# Reading an antibody interface with a HicB-like antitoxin

The target is a Lentilactobacillus protein containing a HicB-like antitoxin domain, and the sequence used here may represent only part of it.

Target sequence: MVKENARKLTYPIILHHEEIGYSVEIPDIDGAWTRGITKEEALNKAKNIIGTALIDQSKCPKPTPLKDIILSSNNGDAKTTVTVDMDYYQQLMSGKATRRKNA

The site spans strands, neighbouring loops and a helical surface, mixing charged side chains with hydrophobic ones. The binder is an antibody Fv made of VH and VL chains.

Starting design: VH: QVQLVQSGAEVKKPGSSVKVSCKASGYTFRDFLIEWVRQAPGQGLEWMGIISISMDETDYNQRFKGRVTITADESTSTAYMELSSLRSEDTAVYYCARENAGLGAAFDLWGQGTLVTVSS VL: DIVMTQTPLSLSVTPGQPASISCRSSQSLVVSKGKNALHWYLQKPGQSPQLLIYEVSKRFSGVPDRFSGSGSGTDFTLKISRVEAEDVGVYYCMQTRRIHSTFGQGTKLEIK

Computed backbone of the complex, before any changes:
């Protein structure tokens, strides 16, 4: 019964569209950040940072509600949430799963 | 153990092309990005471009204006940089480096460098 | 492009004395609260660059604690508390705030 309740965590992120590429700020994970050439790459890296940062944590940070994230109005930033399947990351870290499928 | 090993030095004539290889070992190649940086004799470091192995995406320094092509072969864990229409000012040591997202995108692993000499 | 400016471009230091290198960026390197995309490299004579400090102040594996970094925004500093002979080489700051990474001009450190 418990094994069908995959542990999923949802966190807000701030997506910055850069002159070239993208960066992602993850406020609730100690201000973690990443970047990518494409939006898809940047978002995938953000999920990986969350997954690896939290897999060994006994307590996960409470997600900041998306409405409480304040954007700079002049930068073309966006905010959204990402959902991380912690069971997948646990399997990936233990070697039971292989590389992420391409979107 | 964890390393990037580049191809050997090359001497080229102006107008030709050079293709430098960068073979990764000791880590999962597709999990990182590969950067290319060059250094002219007695000069500083100049970024040339980047490849995302997993997404097969590239971006280039516009200063090279389409003369640079960066590719990778996952089956051999090898990245390549090709510079065409060579000029004497392209004489430099060419480095590949691994970008590590966990270290703020710092380049935490560098190849040994490949000297490319362009002379008539 | 983000322009990275190092000062001084050359240092000559007596062994055991401190050294300080400044790096300034043309744009803010802030990526999130308390984090800046600024890194320091050492290129020893005849070698590839090697990472010393990442994200302003974090020492890379194997880097002695006599190396320290500080700063935020557009102003950053690398300090060596006691220079040793093995510290000879060229020091570069580098930003990764943008995909197009850029380096400072380099600071050559020599022993008097």
């Amino acid at each position: 019964m418990v094994k069908e309740n995959a542990r999923k965590l949802t966190y807000p992120i701030i997506l910055h569209h850069e002159e070239i590429g993208y960066s992602v700020e993850i406020p609730d994970i100690d201000g973690a950040w990443t970047r990518g050439i494409t939006k898809e790459e940047a978002l995938n890296k953000a999920k990986n940072i969350i997954g690896t940062a939290l897999i060994d944590q006994s307590k996960c940070p409470k997600p900041t509600p998306l409405k409480d994230i304040i954007l700079s109005s002049n930068n073309g930033d966006a905010k959204t949430t990402v959902t991380v399947d912690m069971d997948y990351y646990q399997q990936l870290m233990s070697g039971k799963a292989t590389r992420r499928k391409n979107a | 153990q964890v390393q990037l090993v580049q191809s050997g030095a090359e001497v080229k004539k102006p107008g030709s092309s050079v293709k430098v290889s960068c073979k990764a070992s000791g880590y999962t190649f597709r999990d990182f990005l590969i950067e290319w940086v060059r250094q002219a004799p007695g000069q500083g470091l100049e970024w040339m471009g980047i490849i995302s192995i997993s997404m097969d995406e590239t971006d280039y320094n516009q200063r090279f204006k389409g003369r640079v092509t960066i590719t990778a072969d996952e089956s051999t864990s090898t990245a390549y940089m090709e510079l065409s229409s060579l000029r004497s000012e392209d004489t430099a040591v060419y480095y590949c480096a691994r970008e590590n997202a966990g270290l703020g995108a710092a380049f935490d692993l560098w190849g040994q460098g490949t000297l490319v000499t362009v002379s008539s | 492009d983000i322009v990275m400016t190092q000062t001084p471009l050359s240092l000559s230091v007596t062994p055991g004395q401190p050294a300080s290198i400044s790096c300034r960026s043309s744009q803010s390197l802030v990526v999130s609260k308390g984090k800046n995309a600024l890194h320091w490299y050492l290129q020893k004579p005849g070698q590839s660059p090697q990472l010393l400090i990442y994200e302003v102040s974090k020492r890379f594996s194997g880097v002695p604690d006599r190396f320290s970094g500080s700063g935020s925004g557009t102003d950053f500093t690398l300090k060596i508390s006691r220079v040793e002979a093995e510290d000879v080489g060229v020091y570069y700051c580098m930003q990764t705030r943008r995909i197009h990474s850029t380096f400072g001009q380099g600071t050559k450190l020599e022993i008097k």

Numbering runs sequentially along each chain rather than following an antibody scheme, and binder residues carry a VH or VL prefix. At the start, acidic VH residues pair with target R35 and K45, while CDR-H2 lies against target I20, I37, T38, E40 and E41. VL surrounds target W33 and offers arginines to target E18.

All structures and outcomes here are computed predictions, with no affinity measured. Each mutant is built on the current lead, the best design so far, and compared with it.

## VH E35→H and VH S52→R

VH E35 forms a salt bridge with target R35, and VH S52 hydrogen-bonds to target E41. With histidine and arginine in their places, is predicted binding tighter, looser or the same?

Much looser, so the starting design remains the current lead. The mutant cannot be placed reliably on the target. Losing a charge pair and crowding a small residue's site are both plausible causes, but this pair cannot separate them.

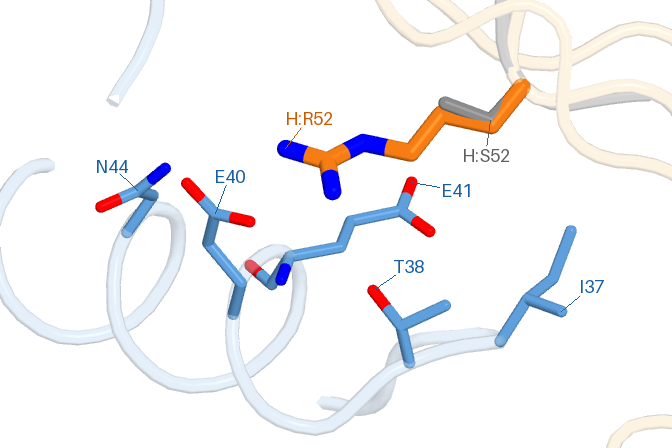
VH S52→R, laid onto the earlier pose, with the old side chain gray, the new one orange and target residues, including T38, E40 and E41, blue. Only one of the repeated predictions is pictured each time, with dashes for its possible hydrogen bonds; some don't hold up in repeat predictions, and the text doesn't count them.

## VH E57→K and VH G102→Y

VH E57 rests against target I37 and T38, while VH G102 has no lasting contact. What's the verdict on lysine and tyrosine here?

Favourable: predicted binding improves, and both mutations are carried forward. VH K57 keeps the same neighbours. VH Y102 reaches target I49 and T52, hydrogen-bonding to the latter, while VL I99 loses touch with target G36. Added helix coverage may help, as may removing a negative charge near an acidic patch, but neither mutation can take the credit alone.

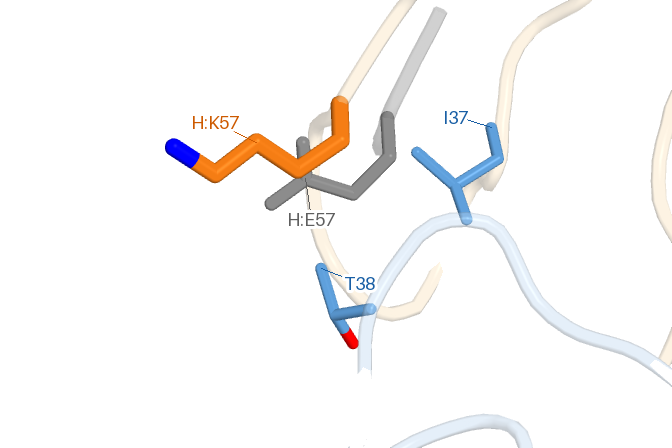
VH E57→K beside target I37 and T38.

## VL I99→P

In the current lead, VL I99 sits in CDR-L3 against target I20 and R35. What is the expected affinity change with proline?

A large decrease, so isoleucine stays. No dependable bound arrangement emerges. Proline restricts the backbone and lacks an amide hydrogen, so it may distort a loop that uses its main chain to hold target R35.

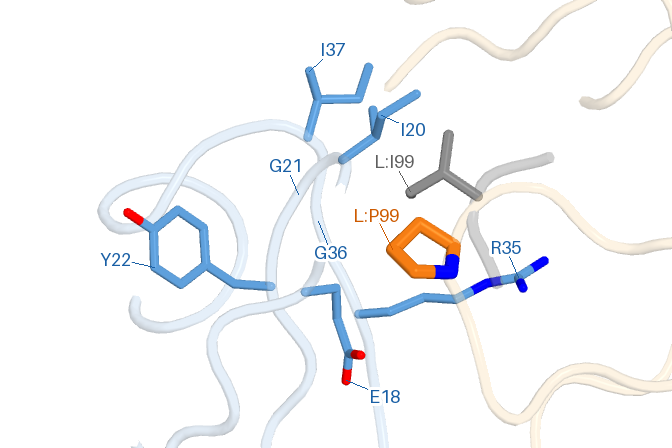
VL I99→P with target E18, I20, R35 and I37 among the surrounding residues.

## VL S101→R

VL S101, further along CDR-L3, only grazes target R35. Can you order the arginine mutant without worrying about losing binding?

No, binding is predicted to drop sharply, and serine is kept. The model finds no convincing fit. A long cation beside target R35 probably brings both crowding and repulsion, so even a marginal contact can leave little freedom.

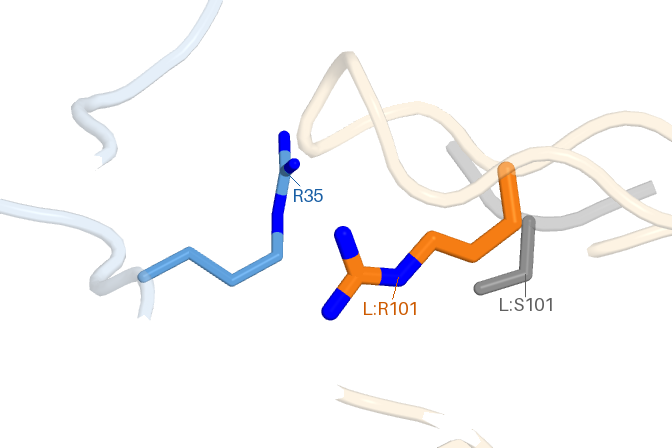
VL S101→R next to target R35.

## VL S32→G and VL A37→F

In CDR-L1, VL S32 touches target E25 and G31 and hydrogen-bonds to the latter's backbone. VL A37 lies against target W33. Is the glycine and phenylalanine pair an upgrade?

No, it is a large predicted downgrade, and neither is retained. The complex is too uncertain for its contacts to be read. Glycine removes the bonding hydroxyl, and phenylalanine may be too bulky beside the tryptophan. Either could be responsible.

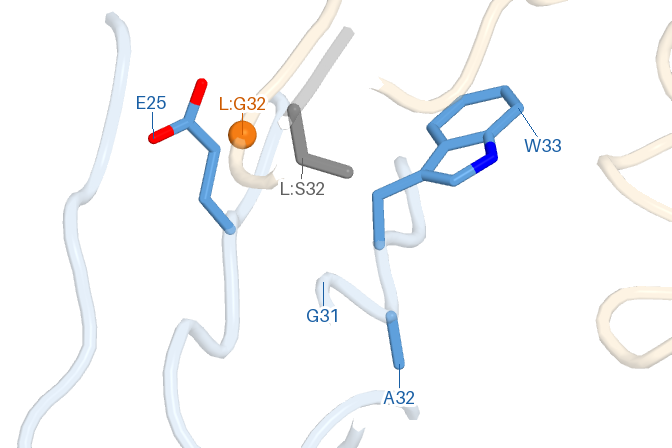
VL S32→G, superimposed on the earlier pose, with target E25, G31, A32 and W33.

## VH G104→S and VL A37→P

VH G104 brushes target W33, the same residue that VL A37 contacts. With serine and proline at these positions, is the mutant a stronger or weaker binder than the current lead?

Far weaker, by prediction, and the lead stands. No trustworthy placement results. Serine may crowd the tryptophan, or proline may bend CDR-L1. Both mutants that replace VL A37 fare badly, though each carries a second mutation.

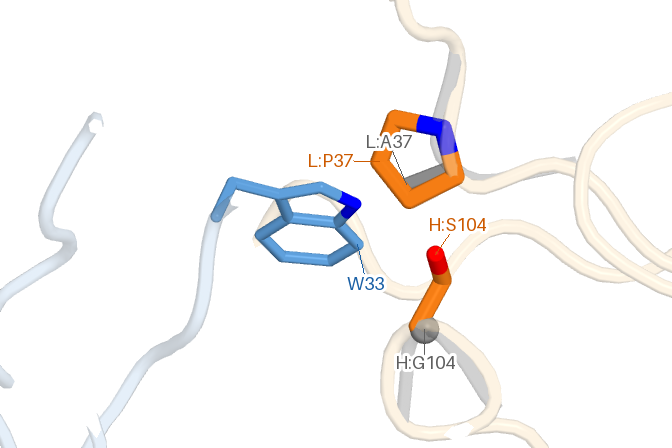
VH G104→S and VL A37→P around target W33, overlaid on the earlier pose.

## VH K57→R and VL I99→H

VH K57 contacts target I37 and T38, and VL I99 contacts target I20 and R35. Do arginine and histidine make modelled binding tighter, looser or the same?

Looser, so both are set aside. VH R57 keeps target T38 but loses I37. VL H99 retains its neighbours and adds target G36 and I37, with a hydrogen bond to the G36 backbone. VL K35 also gains a salt bridge to target D30. These gains do not explain the decline, although burying a polar ring in place of isoleucine could be costly.

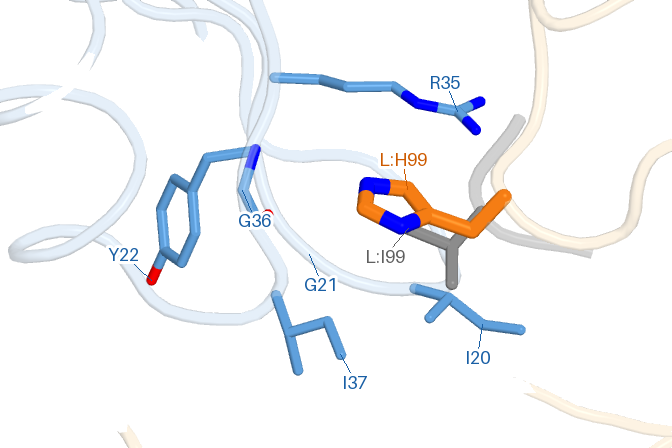
VL I99→H near target I20, R35, G36 and I37.

## VH M55→R

VH M55 in CDR-H2 lies along target E40 and E41. What's the verdict on arginine?

Unfavourable, with weaker predicted binding, so methionine stays. VH R55 touches both glutamates without forming a salt bridge, and VH L33 loses contact with target E41. The position may favour a neutral chain against the glutamates' carbon stems: nearby acids do not guarantee that a positive charge pays off.

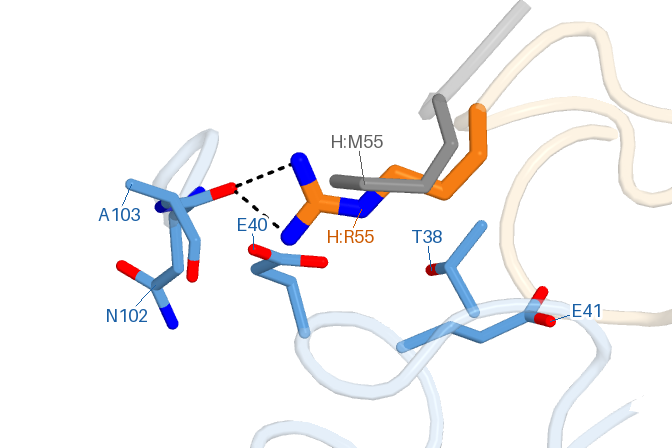
VH M55→R alongside target T38, E40 and E41.

## VH D59→M and VL S32→M

VH D59 touches target I20, while VL S32 meets target E25 and bonds to the G31 backbone. What affinity change is expected with methionine at both?

A decrease, leaving the lead unchanged. VH M59 still touches target I20, but VL M32 keeps only E25. VL K35 trades its hydrogen bond to the target D30 backbone for contact with G31. Target W33 loses both its contact with VL A37 and its hydrogen bond to VL E55. This suggests that extra bulk unsettles the VL side, though the VH mutation may contribute.

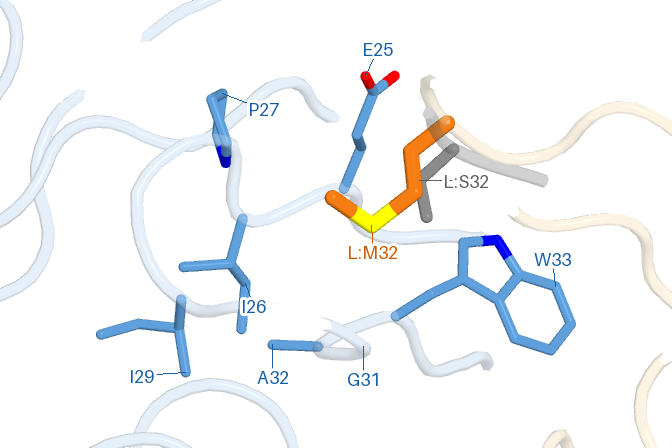
VL S32→M among target residues including E25, G31 and W33.

## VH E99→M and VL R97→K

VH E99 makes salt bridges to target R35 and K45, and VL R97 makes one to target E18. Can you order the methionine and lysine mutant without risking binding?

No, computed binding falls steeply, and neither mutation is kept. The binder has no well-defined position. Removing the acid between two target cations is the likelier cause, since lysine preserves the VL charge, but neither change is tested alone.

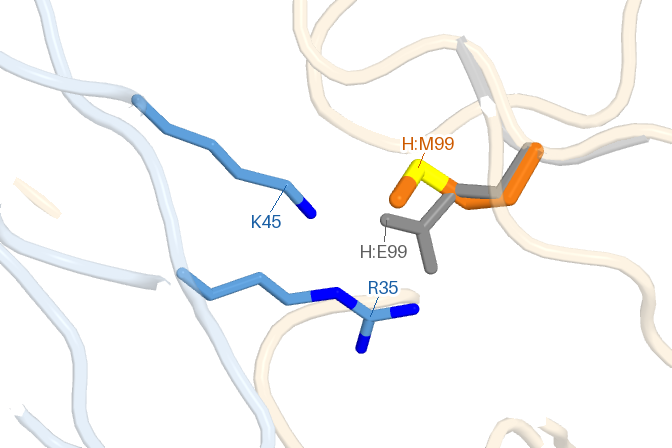
VH E99→M, placed on the earlier pose, with target R35 and K45.

## VH M55→D

VH M55 still rests on target E40 and E41. Is aspartate an upgrade?

No, it is a severe predicted downgrade, and methionine remains. There is no reliable complex to inspect. Like arginine, aspartate gives up a neutral packing surface, and its likely repulsion from the glutamates could explain the heavier penalty.

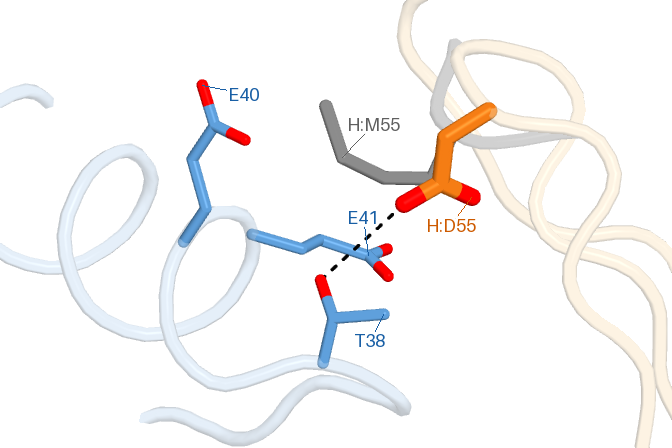
VH M55→D beside target T38, E40 and E41.

## VL H100→R

VL H100 in CDR-L3 makes no consistent contact with the target. Is the arginine mutant stronger or weaker than the current lead?

Stronger in the prediction, and it becomes the current lead. VL R100 reaches target I20. No salt bridge appears, so the benefit may come from arginine's length, which lets it cover a hydrophobic loop residue.

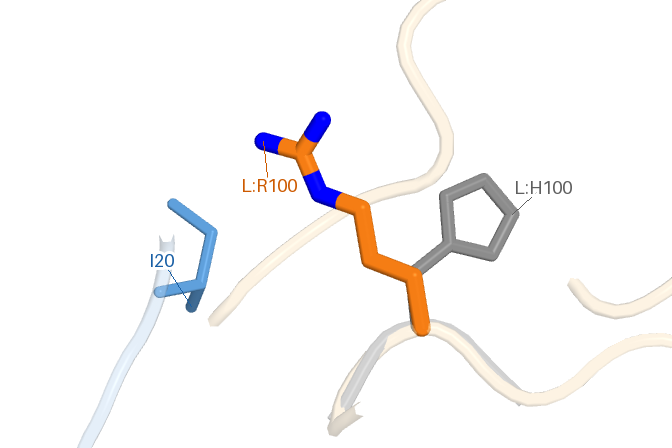
VL H100→R with target I20.

## VL T96→Y

VL T96 sits against target R35 and hydrogen-bonds to it through its own backbone. Does tyrosine make predicted binding tighter, looser or the same?

Looser, so threonine is retained. VL Y96 contacts target W33 instead, and the binder shifts. VH A101 gains a backbone bond with target W33 and contact with I49, while VH Y102 bonds to the target I49 backbone. However, VH L33 and VH I50 leave target I37, and VH M55 leaves target E40. The large ring seems to displace the binder at the expense of more useful interactions.

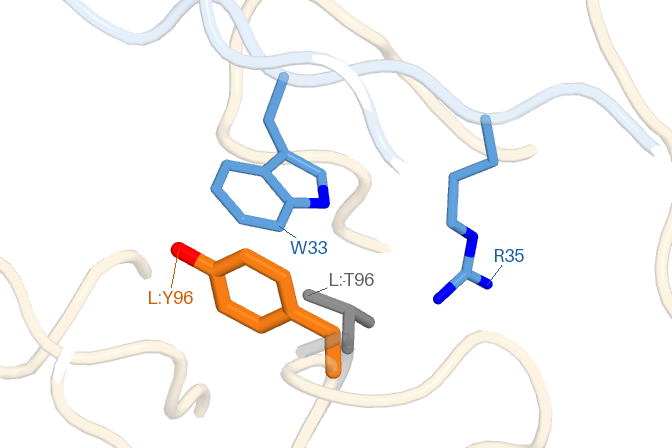
VL T96→Y with target W33 and R35, the old binder laid onto the new pose.

## VH A101→Y

VH A101 in CDR-H3 touches target K45. What's the verdict on tyrosine at this position?

Favourable: modelled binding improves, and the mutation joins the current lead. VH Y101 spans target K45, N48 and I49 and hydrogen-bonds to N48. VH Y102 also gains contact with target N48, although VH L33 and VH I50 lose target I37. The helix apparently has room for a broad ring and offers a polar partner as well.

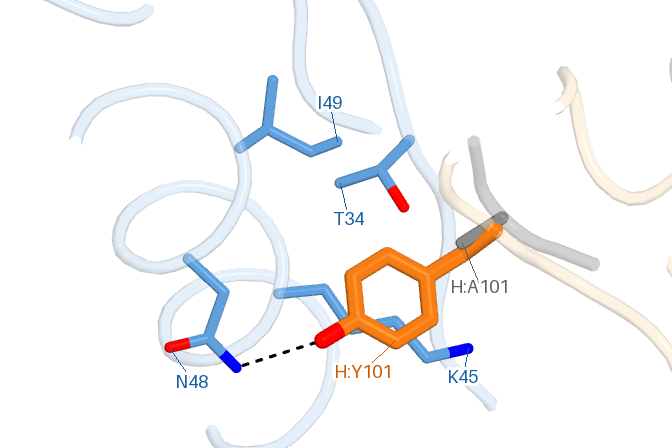
VH A101→Y with target T34, K45, N48 and I49.

## VH K57→W

VH K57 lies over target I37 and T38. What is the expected affinity change with tryptophan?

None to speak of, so lysine stays. VH W57 contacts target I20 and I37. Elsewhere, VH E35 loses its salt bridge to target R35, VH S52 its hydrogen bond to target E41, and VH M55 its contact with target E40. New hydrophobic contact may roughly offset those losses.

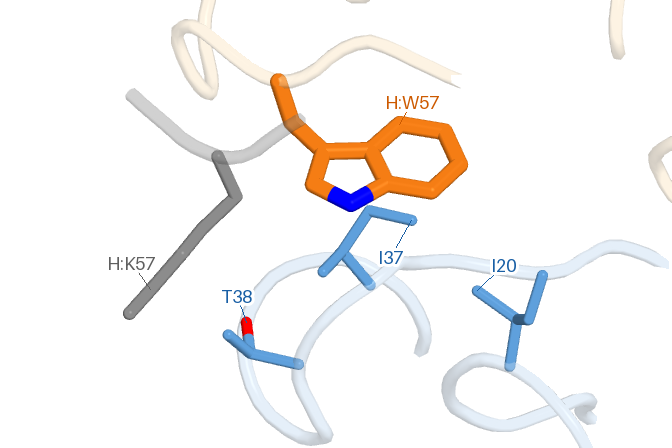
VH K57→W near target I20, I37 and T38.

## VH D31→E

VH D31 in CDR-H1 touches target R99. Can you order the glutamate mutant without worrying about losing binding?

Yes, as far as the prediction goes: binding should hold steady, and the lead keeps aspartate. The longer VH E31 adds a salt bridge to target R99, while VL S32 loses packing against target G31. A charge pair with a possibly mobile target loop may be worth little.

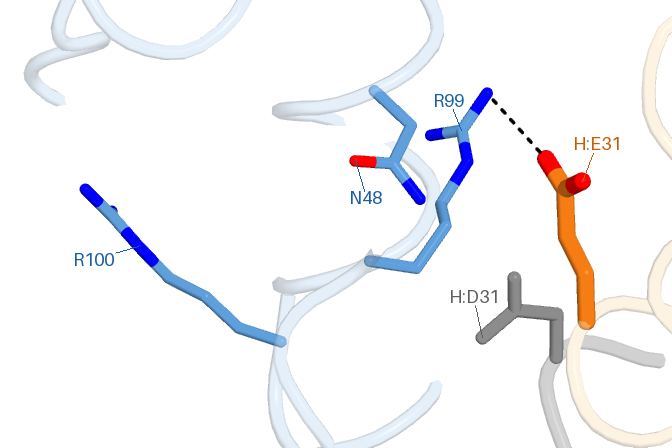
VH D31→E with target N48, R99 and R100.

## The design with VH E57→K, VH A101→Y, VH G102→Y and VL H100→R

The best design overall carries these four mutations. It is predicted to bind far better than the start, and its interface is modelled with confidence.

Final sequence: VH: QVQLVQSGAEVKKPGSSVKVSCKASGYTFRDFLIEWVRQAPGQGLEWMGIISISMDKTDYNQRFKGRVTITADESTSTAYMELSSLRSEDTAVYYCARENYYLGAAFDLWGQGTLVTVSS VL: DIVMTQTPLSLSVTPGQPASISCRSSQSLVVSKGKNALHWYLQKPGQSPQLLIYEVSKRFSGVPDRFSGSGSGTDFTLKISRVEAEDVGVYYCMQTRRIRSTFGQGTKLEIK

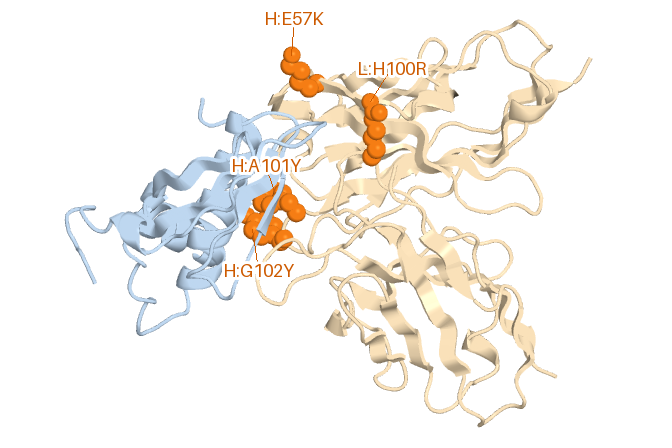
The whole final complex, with the target pale blue, the binder pale orange and side chains that differ from the start as orange spheres.

## What this target wants from a binder

The predictions favour keeping a charge-matched centre. Acidic VH E35 and VH E99 hold target R35, with the latter also reaching K45, while VL R97 and VL R98 pair with target E18. CDR-L3 adds backbone bonds to target R35 and does best with compact VL T96, hydrophobic VL I99 and small VL S101.

Around target G31 and W33, the favoured designs keep small residues at VL S32, VL A37 and VH G104, although that evidence comes from paired mutations. Larger side chains suit places where they add coverage: tyrosine at VH 101 on the target helix, its neighbour VH Y102, which arrives together with VH K57, and arginine at VL 100 against target I20. VH 57 accepts lysine or tryptophan, whereas VH 55 prefers methionine to either charged replacement.

The predictions argue against proline at VL 99, bulk close to target R35, and like charges facing target R35 or the E40 and E41 patch. They favour extending the interface while leaving its centre intact.